The target is a Post-SET domain-containing protein from Actinomycetes bacterium.

Target sequence: MTGRDEKPKPAERDLLSEVNAHVHAAARRFQGVEPEPDHWEFTCECGAPDCREAVSLTLAEYEAQRAAGQPVVAPGHRRHA

Starting nanobody (VHH), numbered sequentially along the chain: QVQLQESGGGLVQAGGSLRLSCAASGRTSSIRLMGWFRQAPGKEREFVAAINVRGGNTKYVDSVKGRFTISRDNSKNTVYLEMNSLKPEDTAVYYCGAAKRLRVDYNEDRYYDYWGQGTQVTVSS

Folding the sequences together gives this model.
């Protein structure tokens, strides 16, 4: 806990992660199993108030990030505390 | 670029069937999503059906489920809409759309990169 009042609240970060989980489920159902998987757009989970970046990942890449407990963030972005 | 040409529209009595075709030409290897939309007089264009052109997965608007089938002939870059049990409310101009990416928002026309000129379907009672 950093004490910076302008940072996104934990509920907002959880919401972004949940939005991406819904994107993943919908995309998995539409993509199916293909030899050359598509890239899908996820929402950057850094939590910065002005961040509207999309993150382009295959479903396997997204699944690996989730399994590792790592947030989905745009290049150079970090999850804010 | 990609060009799309619809065909197969016409006049049919209620309860009848039609098969629409959408032939894609040009740089078609970039297409991942194809779909059908329709626009009735005085209404906004609405989503009907879409297909993942590589994997074959399909999506439909609820009002056509069980009556319409979207399919693709992989060898011909052609997508079909088989329309059965047609109703007067299916009367519309049907447009074929194509997109370079799959999207979860497959039902929004703004995400389609290419469009045909439309084919009229008229269902009489």
């Amino acid at each position: 806990m950093t004490g910076r009042d302008e940072k996104p609240k934990p509920a907002e970060r959880d919401l972004l992660s949940e939005v991406n989980a819904h994107v993943h489920a919908a995309a998995r159902r539409f993509q199916g199993v293909e030899p050359e998987p598509d890239h899908w757009e996820f929402t950057c989970e850094c939590g910065a108030p002005d961040c509207r970046e999309a993150v382009s990942l295959t479903l396997a890449e997204y699944e690996a990030q989730r399994a590792a407990g790592q947030p989905v963030v745009a290049p150079g972005h970090r999850r804010h505390a | 670029q990609v060009q799309l040409q619809e065909s197969g529209g016409g006049l049919v009595q209620a309860g009848g069937s039609l098969r629409l075709s959408c032939a894609a030409s040009g740089r078609t290897s970039s297409i991942r999503l194809m779909g059908w939309f329709r626009q009735a007089p005085g209404k906004e264009r609405e989503f009907v059906a879409a297909i993942n052109v590589r994997g074959g997965n399909t999506k439909y608007v609820d009002s056509v489920k069980g009556r319409f089938t979207i399919s693709r002939d992989n060898s011909k870059n052609t997508v079909y809409l088989e329309m059965n049990s047609l109703k007067p409310e299916d009367t519309a101009v049907y447009y074929c759309g194509a997109a370079k990416r799959l999207r979860v928002d497959y039902n929004e026309d703004r995400y389609y990169d290419y469009w045909g000129q439309g084919t009229q379907v008229t269902v009489s009672s």

Every structure and outcome here comes from computation, and no affinity has been measured.

## Design 1: Asn57Trp

The Asn57Trp edit in the binder's CDR2 ranks lower than the starting design. Asn57 lies against the target's Phe30 and hydrogen-bonds to the backbone of target Arg29, both in a helix. With tryptophan, the prediction cannot place the binder reliably. The large indole may be unable to keep the close polar approach of a small amide. The starting design remains the running best.

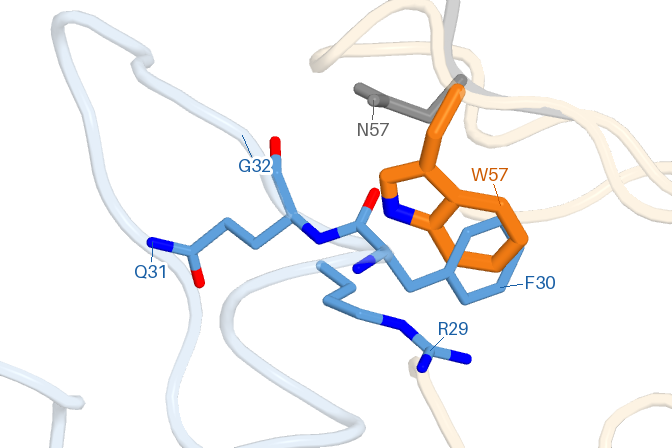
Asn57Trp laid onto the earlier design's pose, with the old side chain in gray, the new one in orange and target Arg29, Phe30, Gln31 and Gly32 in blue. Dashes in these pictures mark polar contacts in a single prediction; a bond that most other predictions lack is treated as absent in the text.

## Design 2: Asn52Leu

With Asn52Leu, also in CDR2, the design comes out far ahead in the prediction. Asn52 touches target Phe30 and hydrogen-bonds to the backbone of Phe30 and Gln31. Leucine gives up those bonds but nestles against Phe30, Gln31 and Trp40, which suggests that this aromatic patch suits a nonpolar partner.

Other binder residues adjust. Arg54 reaches target Asp38 and the Pro37 backbone, and Asn57 bonds to the Phe30 backbone. Arg101 loses its bond to the backbone of target His39, and Leu102 leaves Phe30 and Gln31. This design becomes the running best.

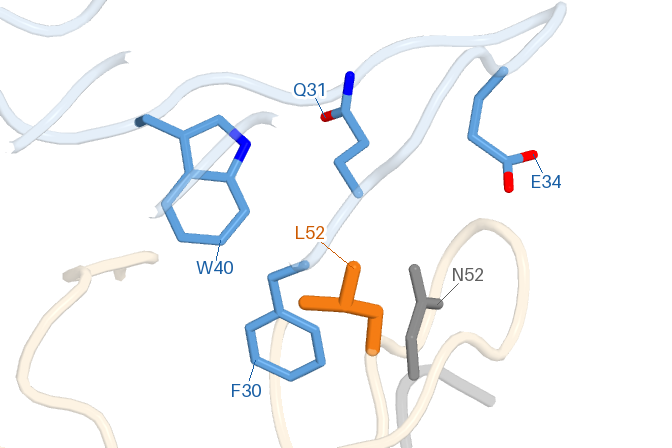
Asn52Leu with target Phe30, Gln31, Glu34 and Trp40.

## Design 3: Tyr106Trp

Tyr106Trp, in CDR3, ranks about level with the running best. Tyrosine rests on target Phe30, and tryptophan keeps that contact while extending to Ala26 and Trp40. Either aromatic ring seems adequate, and touching more of the target brings no clear predicted gain. Tyr106 stays.

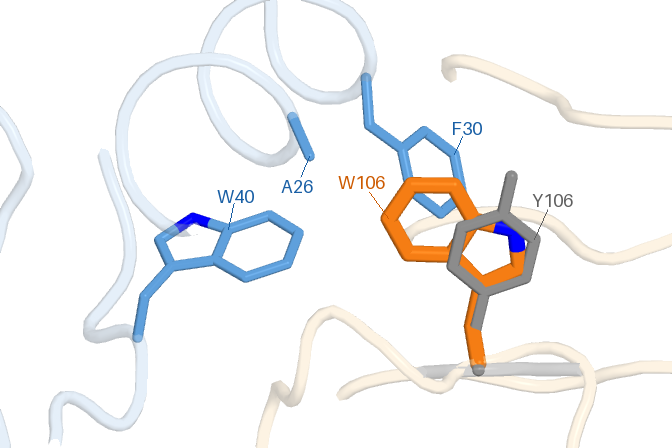
Tyr106Trp with target Ala26, Phe30 and Trp40.

## Design 4: Tyr106Gln

The calculation disfavors Tyr106Gln. Glutamine still meets target Phe30, and binder Asn57 gains a contact with Gln31. However, binder Val104 loses target Ala27 and Trp40, and binder Leu102 loses His39. The ring at 106 may therefore help seat the neighboring CDR3 residues, as well as covering Phe30. The edit is dropped.

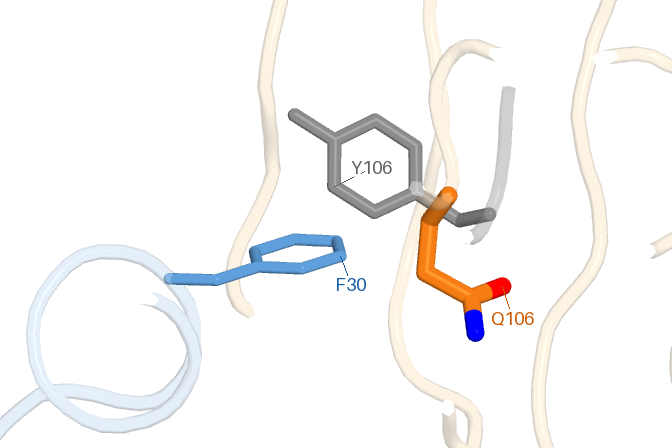
Tyr106Gln with target Phe30.

## Design 5: Leu33Phe, Gly55Asn, Leu102Phe

Together, Leu33Phe, Gly55Asn and Leu102Phe underperform badly in silico. In the running best, Leu33 of CDR1 touches target Phe30, and Gly55 of CDR2 only grazes Glu34. Leu102 of CDR3 lies along target Asp38, His39 and Trp40, with a main-chain hydrogen bond to Glu41. The variant has no trustworthy binding geometry. The new rings might crowd the interface, but no single edit can be blamed, and none is kept.

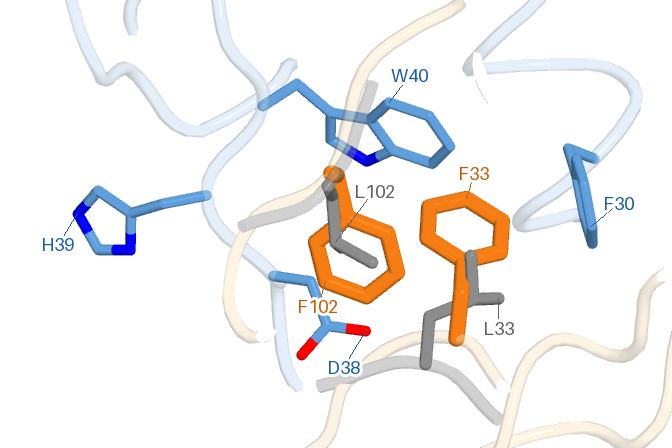
Leu102Phe and Leu33Phe with target Phe30, Asp38, His39 and Trp40.

## Design 6: Val104Phe

Val104Phe, in CDR3, is computed to be unfavorable. Valine fits between Val23, Ala26 and Ala27 of the target's helix and Trp40 of its strand. Phenylalanine retains only Val23. Both side chains are hydrophobic, so the likely problem is shape, with the ring too large to settle where valine sits. Val104 is retained.

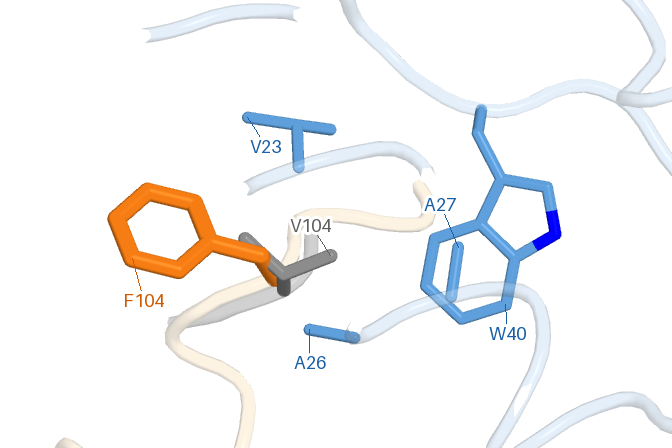
Val104Phe with target Val23, Ala26, Ala27 and Trp40.

## Design 7: Ala50Trp, Asn57Leu, Val104Lys

The combination of Ala50Trp, Asn57Leu and Val104Lys falls far behind in the prediction, and no dependable complex emerges. Ala50 of CDR2 only brushes target Phe30, perhaps leaving too little room for tryptophan. A leucine side chain cannot reproduce the hydrogen bonds that Asn57 now makes to the backbone of target Phe30 and Gln31. Lysine brings a charge to the nonpolar site of Val104. Any of these could contribute, and all are discarded.

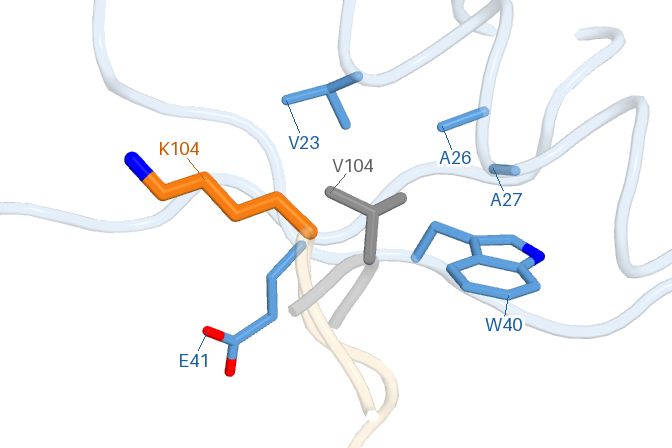
Val104Lys laid onto the earlier design's pose, with target Val23, Ala26, Ala27, Trp40 and Glu41.

## Design 8: Tyr106Leu

Tyr106Leu ranks far lower than the running best. Leucine keeps the contact with target Phe30 and adds Trp40, while binder Asn57 picks up Gln31. As with glutamine at 106, though, binder Val104 comes away from target Ala27 and Trp40. The position appears to need an aromatic ring, since hydrophobicity alone is not enough. The contacts do not explain why leucine loses more ground than glutamine. Tyrosine stays.

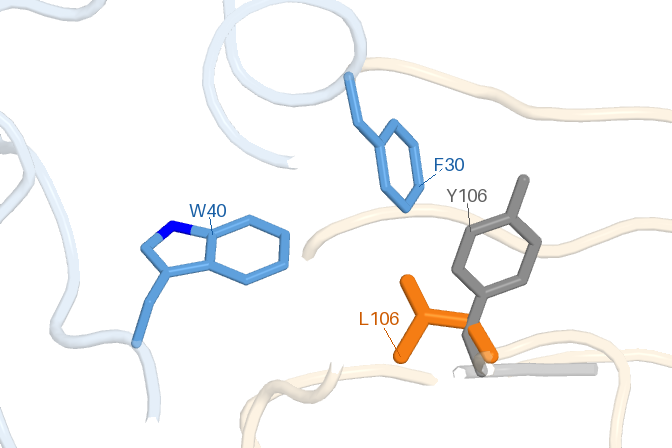
Tyr106Leu with target Phe30 and Trp40.

## Design 9: Asn57Trp

Asn57Trp, this time alongside Leu52, is strongly disfavored by the calculation. Here Asn57 lies against target Phe30 and bonds to the backbone of Phe30 and Gln31, and replacing it again leaves the binder's placement uncertain. The same direction in both backgrounds suggests that this end of the helix suits a compact hydrogen-bonding residue. Asn57 is kept.

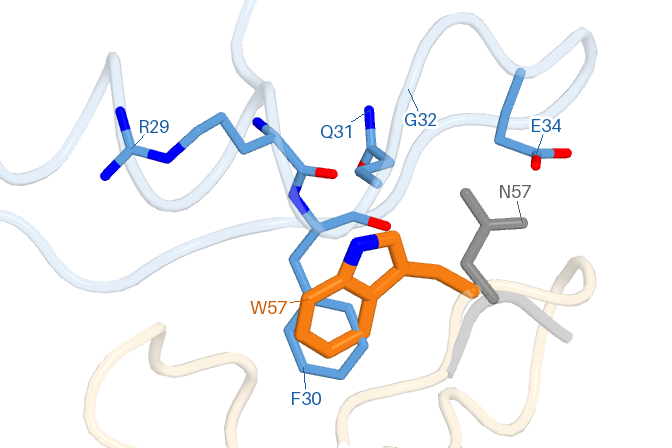
Asn57Trp laid onto the earlier design's pose, with target Arg29, Phe30, Gln31, Gly32 and Glu34.

## Design 10: Leu52Ala

The Leu52Ala design underperforms by a wide margin in silico. Leucine spans target Phe30, Gln31 and Trp40, whereas the alanine variant yields no credible docking. A methyl group probably offers neither the reach of leucine nor the hydrogen bonds of the original asparagine. Leu52 remains.

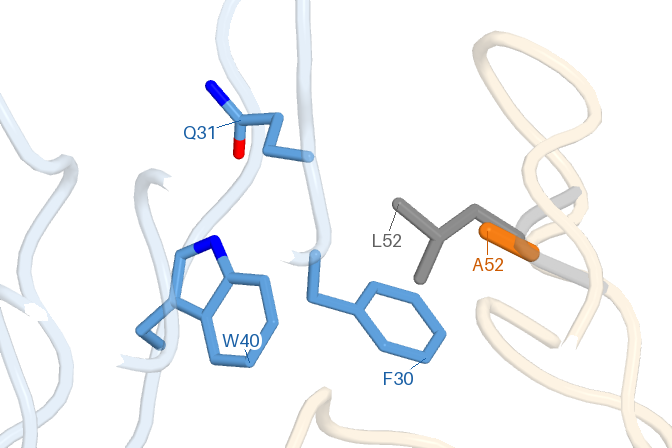
Leu52Ala with target Phe30, Gln31 and Trp40.

## Design 11: Leu52Pro, Gly55Ala, Tyr106Arg

Leu52Pro, Gly55Ala and Tyr106Arg are jointly computed to be highly unfavorable, and the model settles on no reliable arrangement. The edits replace both the leucine and the tyrosine that cover target Phe30, and add a methyl group near target Glu34. Proline could also distort CDR2. The result agrees with the single edits at 52 and 106 but says little about Ala55. The running best is unchanged.

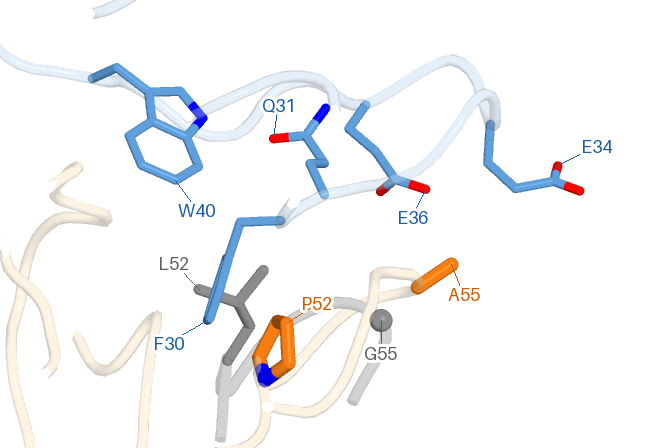
Leu52Pro and Gly55Ala with target Phe30, Gln31, Glu34, Glu36 and Trp40.

## Design 12: Arg54Lys, Gly55Asn, Leu102Arg

With Arg54Lys, Gly55Asn and Leu102Arg, the design outperforms the running best in silico. In CDR2, Arg54 contacts target Asp38 and the Pro37 backbone, whereas Lys54 lies along Glu34 and Glu36 and bonds to the Glu36 backbone. Where Gly55 hardly reaches target Glu34, Asn55 hydrogen-bonds to it and to the Gln31 backbone.

In CDR3, Arg102 keeps leucine's contacts with target Asp38 and Trp40 and its main-chain bond to Glu41. It leaves His39 but adds a hydrogen bond to Gln31 and a salt bridge to Glu34. Elsewhere, binder Leu52 loses target Gln31, and binder Arg103 loses its salt bridge to Glu41.

All the new side chains converge on Glu34, so the gain plausibly comes from complementing the target's acidic loop, though this design cannot divide the credit. The edits all carry forward into the new running best.

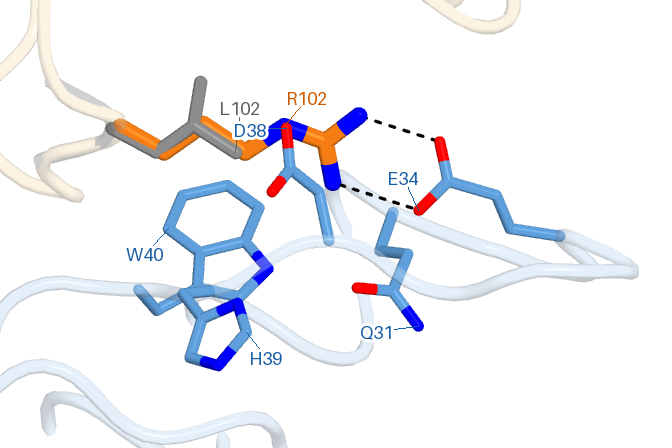
Leu102Arg with target Gln31, Glu34, Asp38, His39 and Trp40.

## Design 13: Arg102Val, Arg103Tyr, Val104Phe

The adjacent CDR3 edits Arg102Val, Arg103Tyr and Val104Phe rank far lower, with no convincing modelled complex. Valine cannot make the side-chain bonds of Arg102 to target Gln31 and Glu34. Tyrosine removes the positive charge of Arg103 beside target Glu41, and Phe104 has already fitted poorly on its own. Their separate effects are unresolved, and none is adopted.

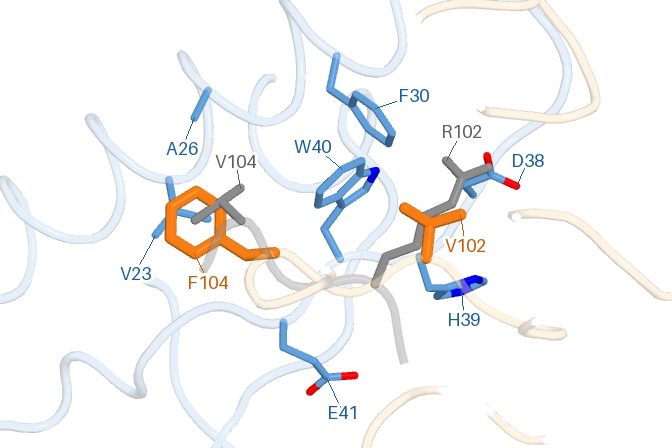
Arg102Val and Val104Phe with target Val23, Ala26, Phe30, Asp38, His39, Trp40 and Glu41.

## Design 14: Arg102Lys

Arg102Lys comes out far behind in the prediction. Lysine preserves the hydrogen bond to target Gln31, the contacts with Asp38 and Trp40, and the main-chain bond to Glu41. The salt bridge to Glu34 disappears, however, and binder Lys54 loses both Glu34 and its bond to the Glu36 backbone. Positive charge alone seems insufficient. Arginine's longer side chain and broad guanidinium group may let it engage Gln31 and Glu34 at once. Arg102 stays.

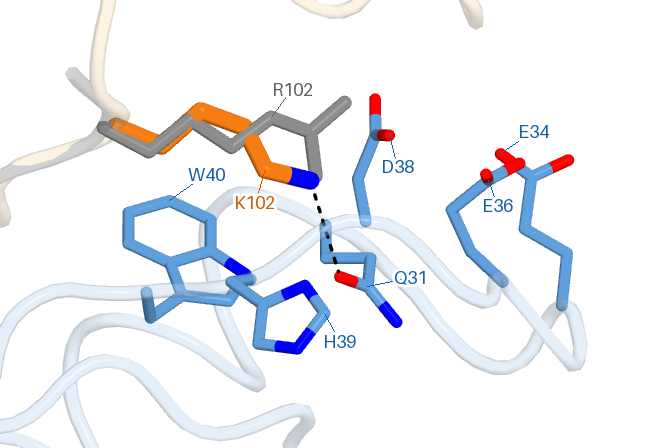
Arg102Lys with target Gln31, Glu34, Glu36, Asp38, His39 and Trp40.

## Design 15: Asn55Ser

The calculation is essentially indifferent to Asn55Ser. Serine still touches target Glu34 but lacks asparagine's hydrogen bonds to Glu34 and the Gln31 backbone. Meanwhile, binder Arg102 gains bonds to the backbone of target Asp38 and His39, which may compensate. The Asn55 hydrogen bonds thus appear dispensable, but with no clear gain, asparagine is retained.

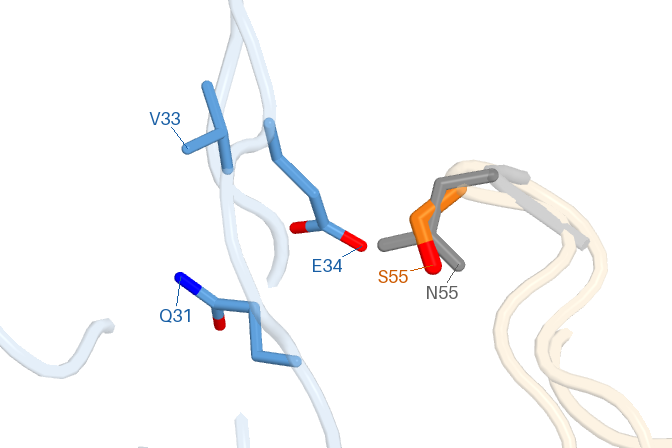
Asn55Ser with target Gln31, Val33 and Glu34.

## Design 16: Arg102Asp

Arg102Asp is heavily disfavored by the calculation, which cannot position the variant with confidence. The edit replaces the salt-bridge partner of target Glu34 with a short, negatively charged side chain, close to target Asp38 as well. Repulsion and lost reach are both likely causes. The edit is dropped.

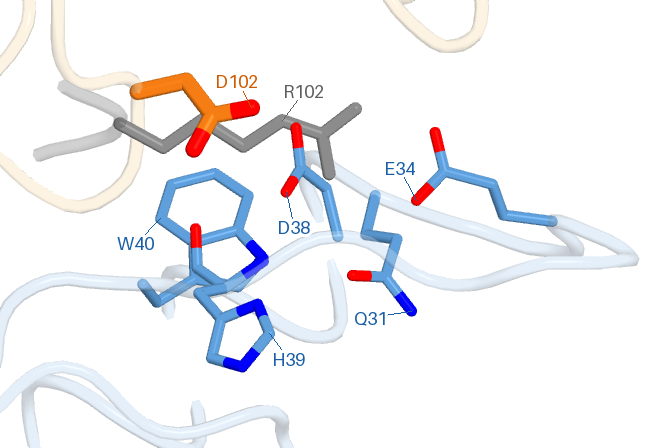
Arg102Asp laid onto the earlier design's pose, with target Gln31, Glu34, Asp38, His39 and Trp40.

## Design 17: Leu52Met, Asn57His, Arg101Pro

A design carrying Leu52Met, Asn57His and Arg101Pro underperforms severely in silico, and its binding mode is unresolved. Methionine changes the shape presented to target Phe30 and Trp40. Histidine may miss the bonds that Asn57 makes to the helix backbone. Proline removes the arginine lying against target Glu41 and constrains CDR3 right beside Arg102. The cause cannot be narrowed further, and the running best stands.

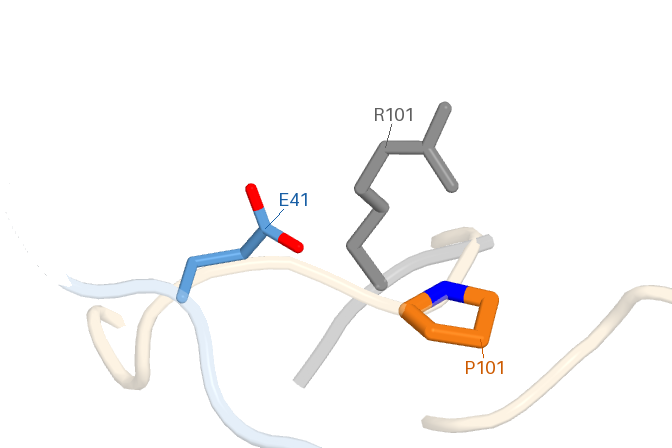
Arg101Pro laid onto the earlier design's pose, with target Glu41.

## Design 18: Arg32His, Asn55Lys, Arg102Tyr

Arg32His, Asn55Lys and Arg102Tyr together rank far below the running best, without a reliable predicted structure for the pair. Arg32 of CDR1 forms a salt bridge with target Asp38, as Arg102 does with Glu34, and both are replaced by largely uncharged rings. Lysine in place of Asn55, near Glu34, does not rescue the design. Weaker pairing with the acidic loop is a reasonable inference, though no edit is isolated. None is carried forward.

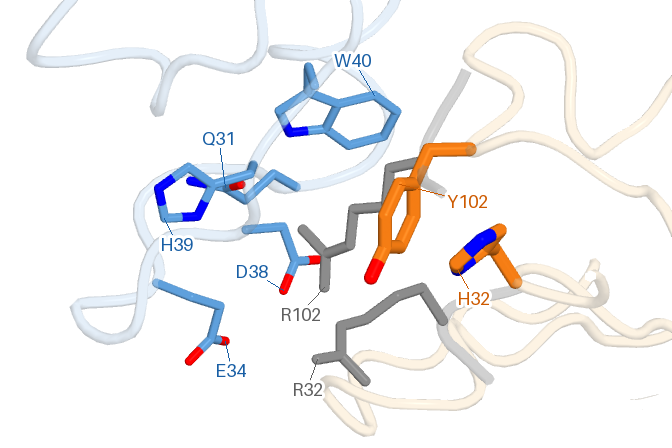
Arg102Tyr and Arg32His with target Gln31, Glu34, Asp38, His39 and Trp40.

## Design 19: Arg102Asn

Arg102Asn is computed to be very unfavorable. Asparagine keeps the contact with target Trp40 and the main-chain bond to Glu41, and it hydrogen-bonds to Asp38 and the His39 backbone. It no longer reaches Gln31 or Glu34. Binder Lys54 also shifts from Glu34 to Asp38, while binder Arg103 regains its salt bridge to Glu41. As with lysine at 102, the drop accompanies a loosened hold on Glu34, which the new bonds apparently cannot offset. Arg102 is kept.

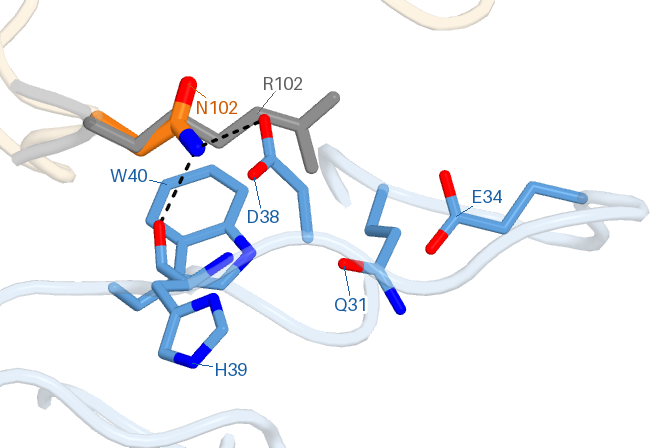
Arg102Asn with target Gln31, Glu34, Asp38, His39 and Trp40.

## The overall best design

Design 12 is the overall best. It carries Asn52Leu, Arg54Lys, Gly55Asn and Leu102Arg, ranks far higher than the starting nanobody, and has a confidently predicted interface.

Final sequence: QVQLQESGGGLVQAGGSLRLSCAASGRTSSIRLMGWFRQAPGKEREFVAAILVKNGNTKYVDSVKGRFTISRDNSKNTVYLEMNSLKPEDTAVYYCGAAKRRRVDYNEDRYYDYWGQGTQVTVSS

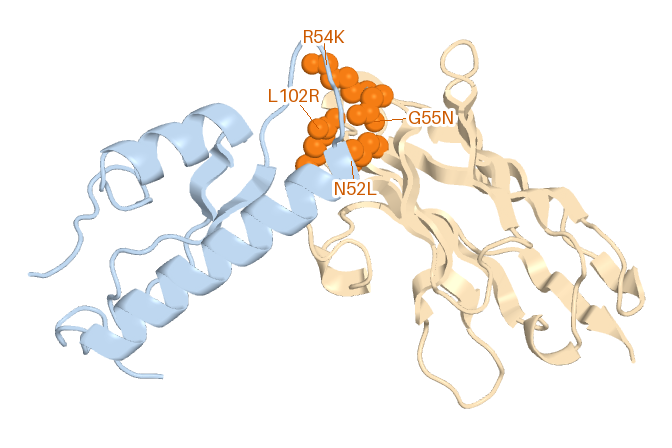
The whole final complex, with the target in pale blue, the binder in pale orange and the side chains that differ from the start as orange spheres.

## What this target wants from a binder

The predictions favor closely fitted nonpolar side chains over the target's Phe30, Trp40 and neighboring helix. On the binder, that means leucine at 52, compact valine at 104 against target Val23, Ala26 and Ala27, and tyrosine or tryptophan at 106. Binder Leu33 and Lys59 also touch Phe30, and Asn57 supplies hydrogen bonds to the backbone at the end of the helix.

Along the target's acidic loop, the predictions favor basic and polar partners. Arginine at binder position 102 links target Gln31 and Glu34 while its main chain pairs with Glu41. Position 55 accepts asparagine or serine. Binder Lys54 lies by Glu34 and Glu36, Arg32 pairs with Asp38, and Arg101 and Arg103 flank Glu41, although none of these is tested alone.

The calculations argue against tryptophan at 57, phenylalanine at 104, alanine at 52, glutamine or leucine at 106, and lysine, asparagine or aspartate in place of Arg102. Added bulk or matching charge alone is no guarantee of better predicted binding, and the favored side chains also leave their neighbors well seated on the target.